Substitutions in a nanobody against Schistosoma phosphoserine phosphatase

Target, Schistosoma phosphoserine phosphatase: MFADWSNIKCVCLDVDSTVCEDEGLDEIAGFLGVTDKVKKITEEAMNGELDITKALEARLSIMNLNLKKLTDFLDNHPVRLTPGVENLVNQFKENGVDVYLVSGGLYPLVNRVAKLLNIPEENVYANKLIFNNEGNTDC

Starting nanobody, numbered sequentially like the target: QVQLAESGGGLVQPGGSLRLSCSASGGDFDYLEFGWYRQAPGKQRELVASINRKSGGRTNYADSVKGRFTISRDNVEKRVYLEMNNLKPEDTAVYYCNADDLSFQYWGQGTQVTVSS

In silico complex, binder last:
Amino acid sequence: MFADWSNIKCVCLDVDSTVCEDEGLDEIAGFLGVTDKVKKITEEAMNGELDITKALEARLSIMNLNLKKLTDFLDNHPVRLTPGVENLVNQFKENGVDVYLVSGGLYPLVNRVAKLLNIPEENVYANKLIFNNEGNTDC
Amino acid sequence: QVQLAESGGGLVQPGGSLRLSCSASGGDFDYLEFGWYRQAPGKQRELVASINRKSGGRTNYADSVKGRFTISRDNVEKRVYLEMNNLKPEDTAVYYCNADDLSFQYWGQGTQVTVSS
């Protein structure tokens, strides 16, 4: 973006395939061995063939995510930032522009990016999972 | 809910040492990621050090404190520590304990560290 920044107060950045090189849920699916099923649903949502909310629910169901599986993934798969995005975010901050991360993905995946870019938690919008006492998702 | 309480702050001369402690109650301690943040007057809150969940074991430090500060966790006593050595006036700030359970972040009330002659 080459526009004059003097009048801009904030910017909202998408995360998957924009700030990061990868699609977060597809990467988790690879870790769990269910890539093809999850990828098909992602493609249907991107083509407008499936409602976005239903697509998220379907992918979470196939992955059968729990706290252990998610933490195992996070601990073994570092964030891959899009080249140049860190400098872009720093330039926004230096010019007094507030930076927000907005994502249809999972909060833990987005929060890692926010921490690397020093974006405060109140500027992060993503889907949160709630785990029951056994570490399984309730959503 | 996770509740955090910091202690160990105070006044120290340059070159001195302090050990901050954070007790954590509630939640599953082993699955919490912890961090120490600091905020100096007129500055934004910044990450000083973090320690991954018990299973991950990784630590991370801000460049300004590498080699001087050490974060650790005691999973039996459910405490997190920040050992601060060779303190400098620029380390003066309120230090906050942070916990992250993958859905929410939790913060303590903060403890003041002042490095002054």

All structures and binding effects here are computed predictions, not measurements.

Trial 1 makes N52→F and S103→G in the nanobody, and there is reason to expect weaker binding. N52 in CDR2 originally hydrogen bonds to target D75, and S103 in CDR3 to target K128 and L129. The variant has no reliable placement, but phenylalanine cannot supply the side-chain bond, and glycine may loosen the loop.

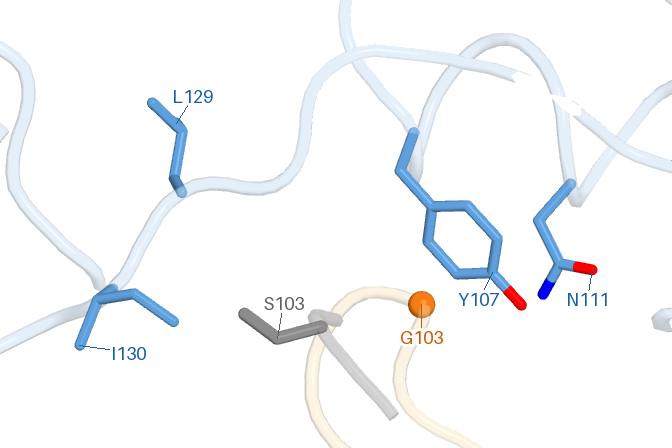
S103→G, overlaid on the earlier pose near target Y107, N111, L129 and I130, with the old side chain gray, the new orange and target residues blue. Dashes in these pictures mark polar contacts in a single prediction; the discussion ignores those that don't recur across predictions.

For trial 2, S55→N with F104→D, the model expects binding to fall. S55 in CDR2 bonds to target D75, and F104 in CDR3 rests against target I130. The new arrangement is uncertain, though aspartate is plausibly a poor neighbor for isoleucine.

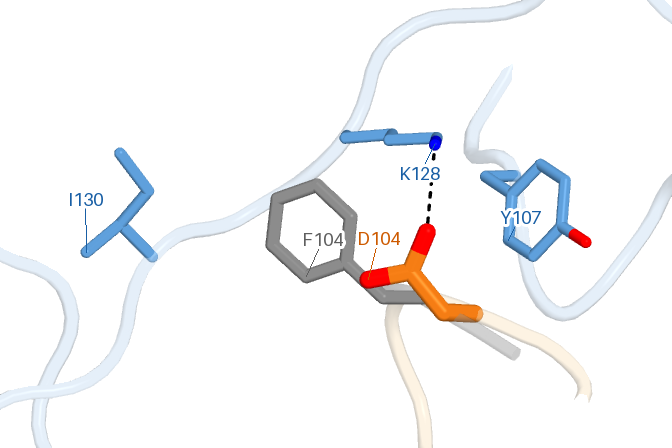
F104→D with target Y107, K128 and I130.

Trial 3's variant, R53→S with F104→R, seemingly binds no differently when modelled with the target. In CDR2, serine replaces a salt bridge to target D75 with a hydrogen bond and gives up contact with T71. R104 leaves target I130 and only grazes Y107. Neither original side chain appears essential, but the starting design remains the running best.

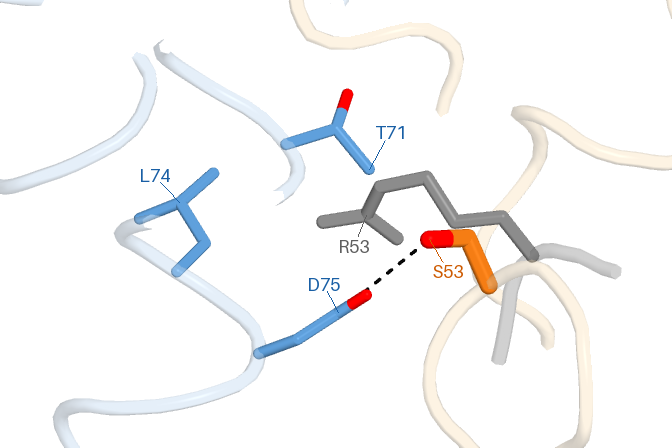
R53→S with target T71, L74 and D75.

Trial 4 pairs D100→K with S103→Y, and we can expect weaker binding. D100 in CDR3 bonds to target N111 and forms a salt bridge with K115. Lysine could repel K115, and tyrosine may crowd the target backbone, but no dependable complex emerges to confirm either.

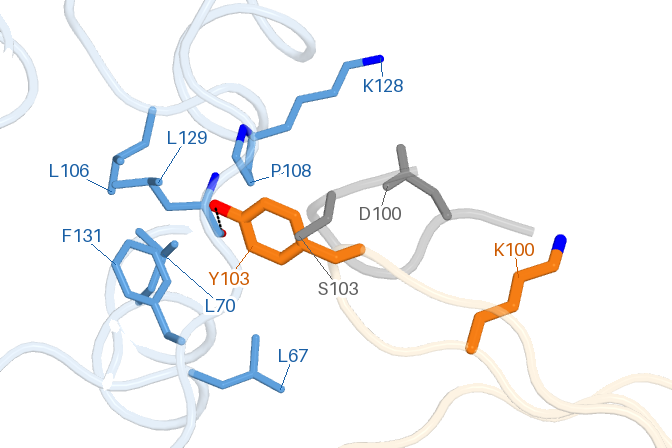
S103→Y and D100→K with target residues including P108, K128 and L129.

For trial 5, R53→W with S103→T, the model expects binding to rise. Tryptophan gives up the salt bridge but lies across target T71, L74 and D75, hydrogen bonding to D75. Threonine keeps serine's bonds and adds contact with target K128. Broader nonpolar contact probably helps, though either substitution could be responsible. This becomes the running best.

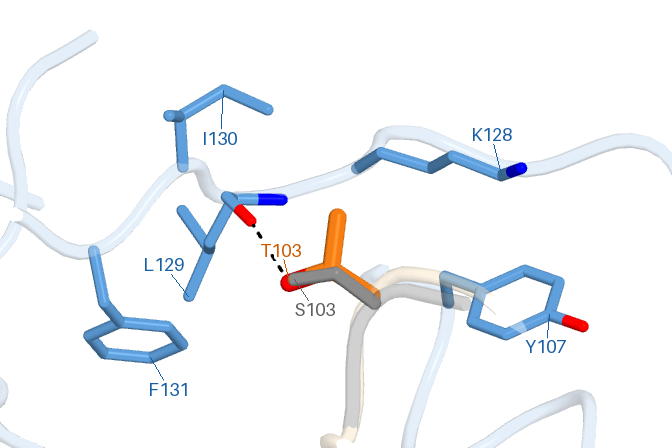
S103→T with target Y107, K128, L129, I130 and F131.

Trial 6's variant, Y31→L with Q105→Y, is seemingly a much weaker binder in the model. In the running best, Y31 in CDR1 leans on target L67 and T71, while Q105 in CDR3 bonds to target N111 and E121. No trustworthy pose results, but losing both the ring and the amide could unsettle separate anchors.

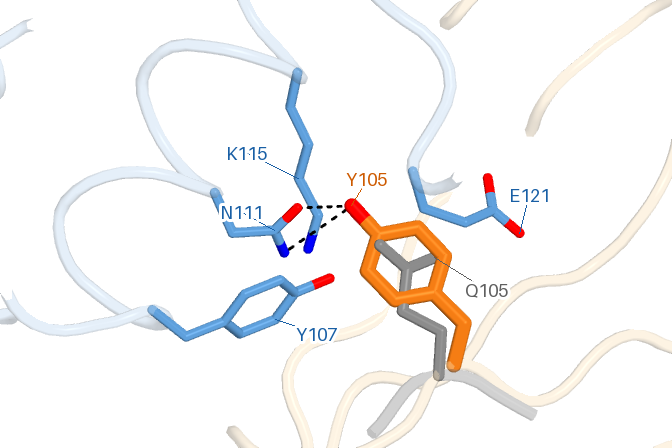
Q105→Y with target Y107, N111, K115 and E121.

Trial 7 makes W53→F and R58→I, with reason to expect stronger binding. Phenylalanine covers the same target residues as tryptophan, without its hydrogen bond. In CDR2, isoleucine settles against target D75, which arginine was only brushing. Framework L47 and N60 now reach target K115 and L116, and the nanobody's E33 switches its salt bridge from K115 to R112. The gain may reflect a better overall seating, and both substitutions carry forward.

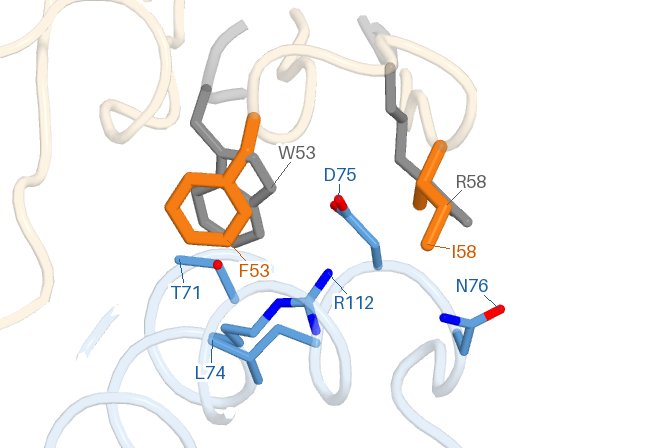
W53→F and R58→I with target T71, L74, D75, N76 and R112.

For trial 8, Y31→I with S55→G, predicted binding falls. Isoleucine keeps target L67 but misses T71, suggesting that tyrosine's reach matters. Glycine loses serine's faint touch on target D75, and F53 also slips off that residue.

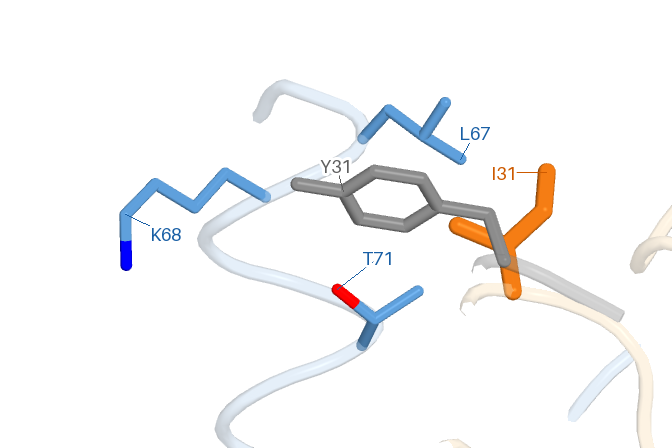
Y31→I with target L67, K68 and T71.

Trial 9's variant, Y31→T with L102→W, is seemingly far weaker at binding when modelled. L102 in CDR3 sits among target L70, L74 and P108. Tryptophan may be too large there and threonine too short to replace Y31, although the variant's position is too uncertain to tell.

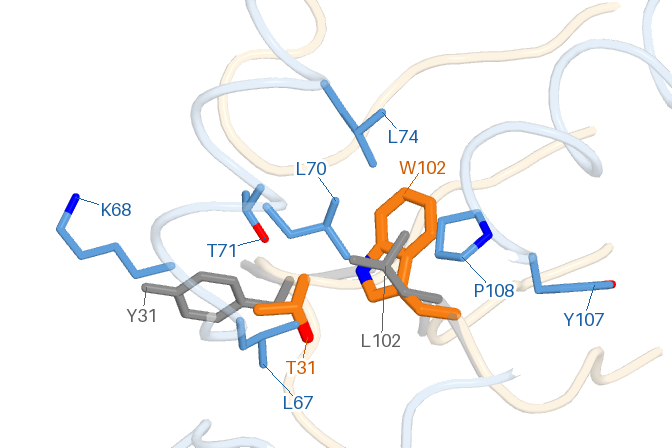
L102→W and Y31→T with target residues including L67, L70, L74 and P108.

Trial 10 combines Y31→R and S55→T, and weaker binding is expected. Arginine retains target L67 but loses T71, while threonine, like serine, hardly meets target D75. The clearer change is at 31, where length seems no replacement for a flat ring.

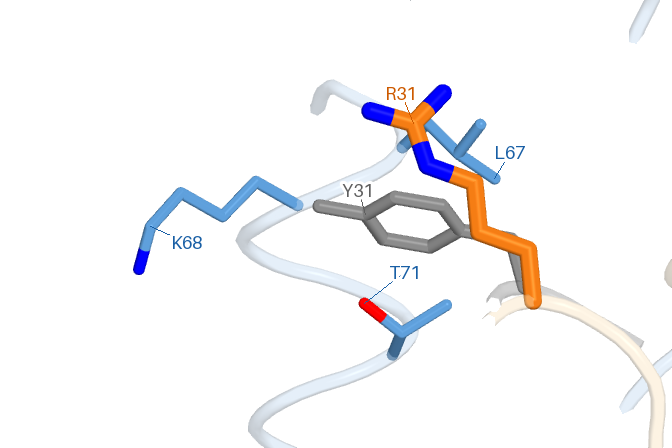
Y31→R with target L67, K68 and T71.

For trial 11, L102→F with T103→H, the model expects binding to drop. Phenylalanine keeps leucine's partners and adds target L67, T71 and F131. Histidine preserves the bonds to target K128 and L129 and also leans on L129. These contacts do not explain the loss, a reminder that touching more need not mean fitting better.

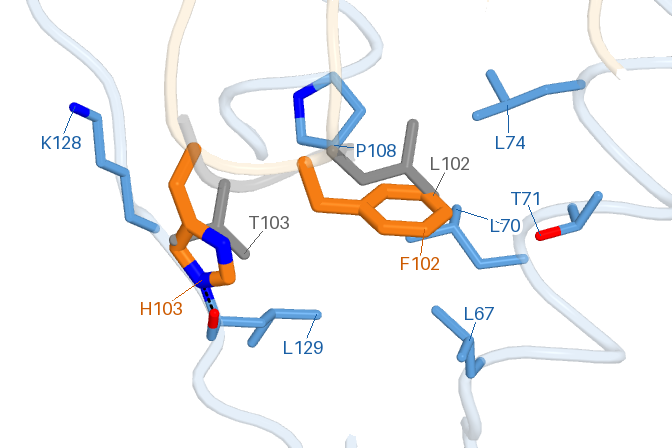
L102→F and T103→H with target residues including L70, L74, P108, K128 and L129.

Trial 12's variant, F53→L with I58→P, looks like a weaker binder in the model. Leucine keeps phenylalanine's partners, and proline adds target P78. The nanobody's N52 trades its bond to target D75 for bonds to L74 and R112, while S55 and the L53 backbone bond to D75. Proline may be reshaping CDR2, but the cause is unclear.

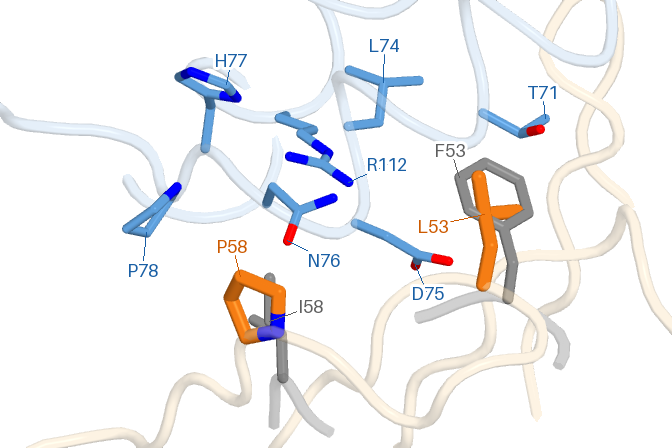
I58→P and F53→L with target residues including T71, L74, D75 and P78.

Trial 13 restores starting residues through I58→R and T103→S, and there is reason to expect weaker binding. Serine keeps threonine's hydrogen bonds, and arginine bonds to the backbone of target D75 and touches P78. However, E33 loses target R112 and N60 loses target L116. At least one of I58 and T103 therefore seems to contribute, perhaps by positioning the nanobody.

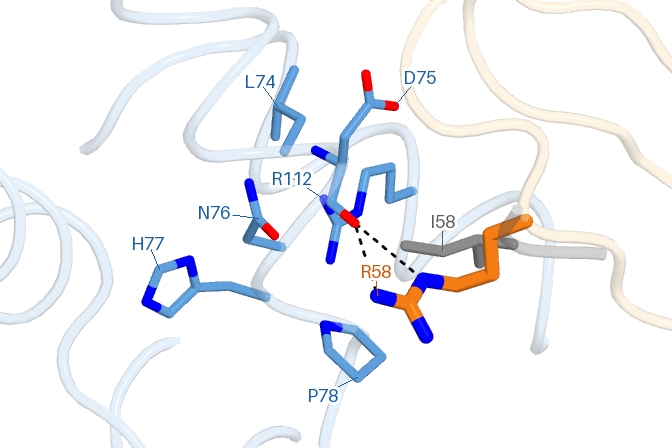
I58→R with target residues including D75, P78 and R112.

For trial 14, E33→Q with F53→L, the model expects binding to weaken. Neutralizing E33 in CDR1 reduces its salt bridge with target R112 to a glancing contact, and leucine keeps target T71 and L74 but loses D75. New bonds from N98 and W107 to target K115 and E121 apparently fail to compensate.

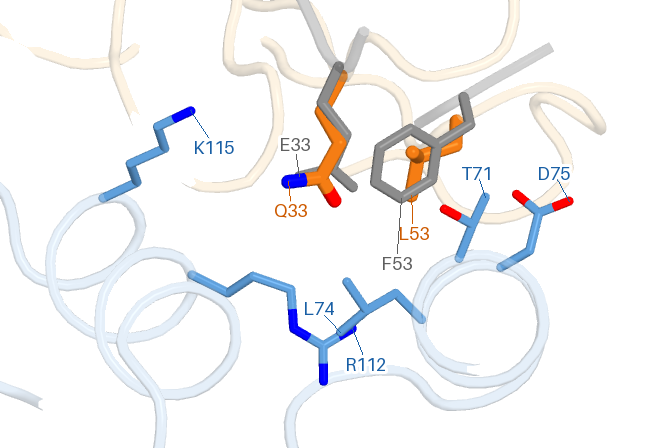
F53→L and E33→Q with target T71, L74, D75, R112 and K115.

Trial 15's variant, N52→T with D100→F, is seemingly a stronger binder as modelled. Threonine keeps the hydrogen bond to target D75 and also nestles against it, and S55 now bonds there too. F100 exchanges aspartate's polar links for contact with target Y107, P108 and N111, while framework Y37 meets target K115. Covering the tyrosine and proline with a ring may outweigh the losses, which include E33's bridge to target R112. The pair enters the running best, with the credit unresolved.

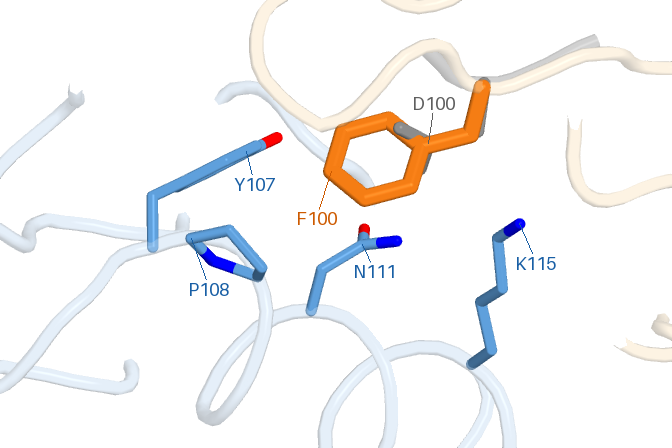
D100→F with target Y107, P108, N111 and K115.

Trial 16 makes F53→S and L102→M, with binding expected to be neither stronger nor weaker. Serine gives up the ring's contacts but hydrogen bonds to target D75, and neighboring K54 gains a salt bridge to target D72. Methionine fills much the same space as leucine, gaining target L74 and losing F131. Polar contacts can apparently stand in for the ring at 53, but the running best stays.

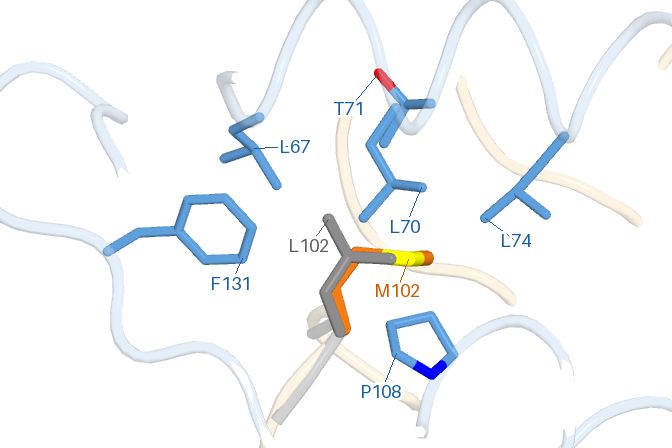
L102→M with target L67, L70, T71, L74, P108 and F131.

For trial 17, G56→Y with L102→G, the model expects binding to fall sharply. G56 in CDR2 only skims target D75, whereas L102 fills the patch formed by target L67, L70, T71, P108 and F131. No credible pose is found, but glycine would leave that patch empty, and tyrosine could strain CDR2.

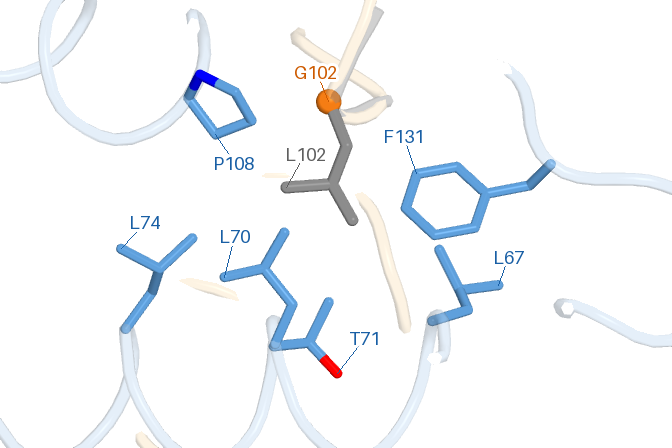
L102→G, overlaid on the earlier pose among target L67, L70, T71, L74, P108 and F131.

The best design overall comes from trial 15 and carries N52→T, R53→F, R58→I, D100→F and S103→T. It is predicted to bind far better than the start, with moderate confidence in its interface.

Final nanobody: QVQLAESGGGLVQPGGSLRLSCSASGGDFDYLEFGWYRQAPGKQRELVASITFKSGGITNYADSVKGRFTISRDNVEKRVYLEMNNLKPEDTAVYYCNAFDLTFQYWGQGTQVTVSS

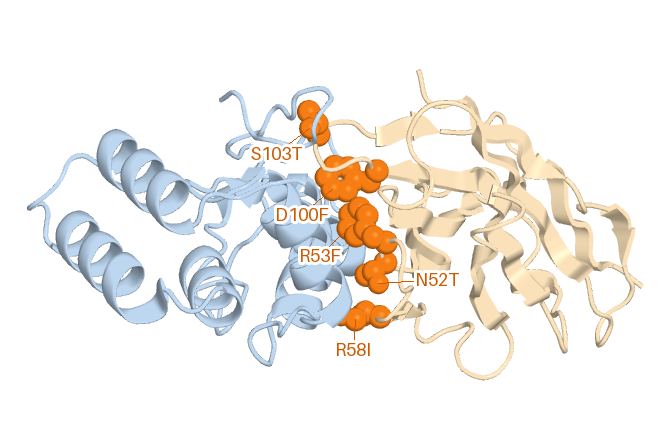
The final complex, with the target pale blue, the nanobody pale orange and substituted side chains as orange spheres.

The predictions favor nonpolar coverage of this target's helices, surrounded by hydrogen bonds. That means a medium aliphatic side chain at nanobody position 102, leucine or possibly methionine, against target L67, L70 and P108. It also means phenylalanine at 100 against target Y107 and P108, and tyrosine at 31 against target L67 and T71.

Around target D75, they favor small hydrogen-bond donors at 52 and 55 and isoleucine at 58. Phenylalanine suits 53, although serine appears tolerated. Elsewhere, they favor keeping T103 beside the backbone of target L129, Q105 near target N111 and E121, and an acid at 33 facing target K115 or R112.

The predictions argue against replacing Y31, putting glycine or an aromatic ring at 102, or introducing lysine at 100 or proline at 58. Because every trial pairs substitutions, these single-position preferences remain inferences.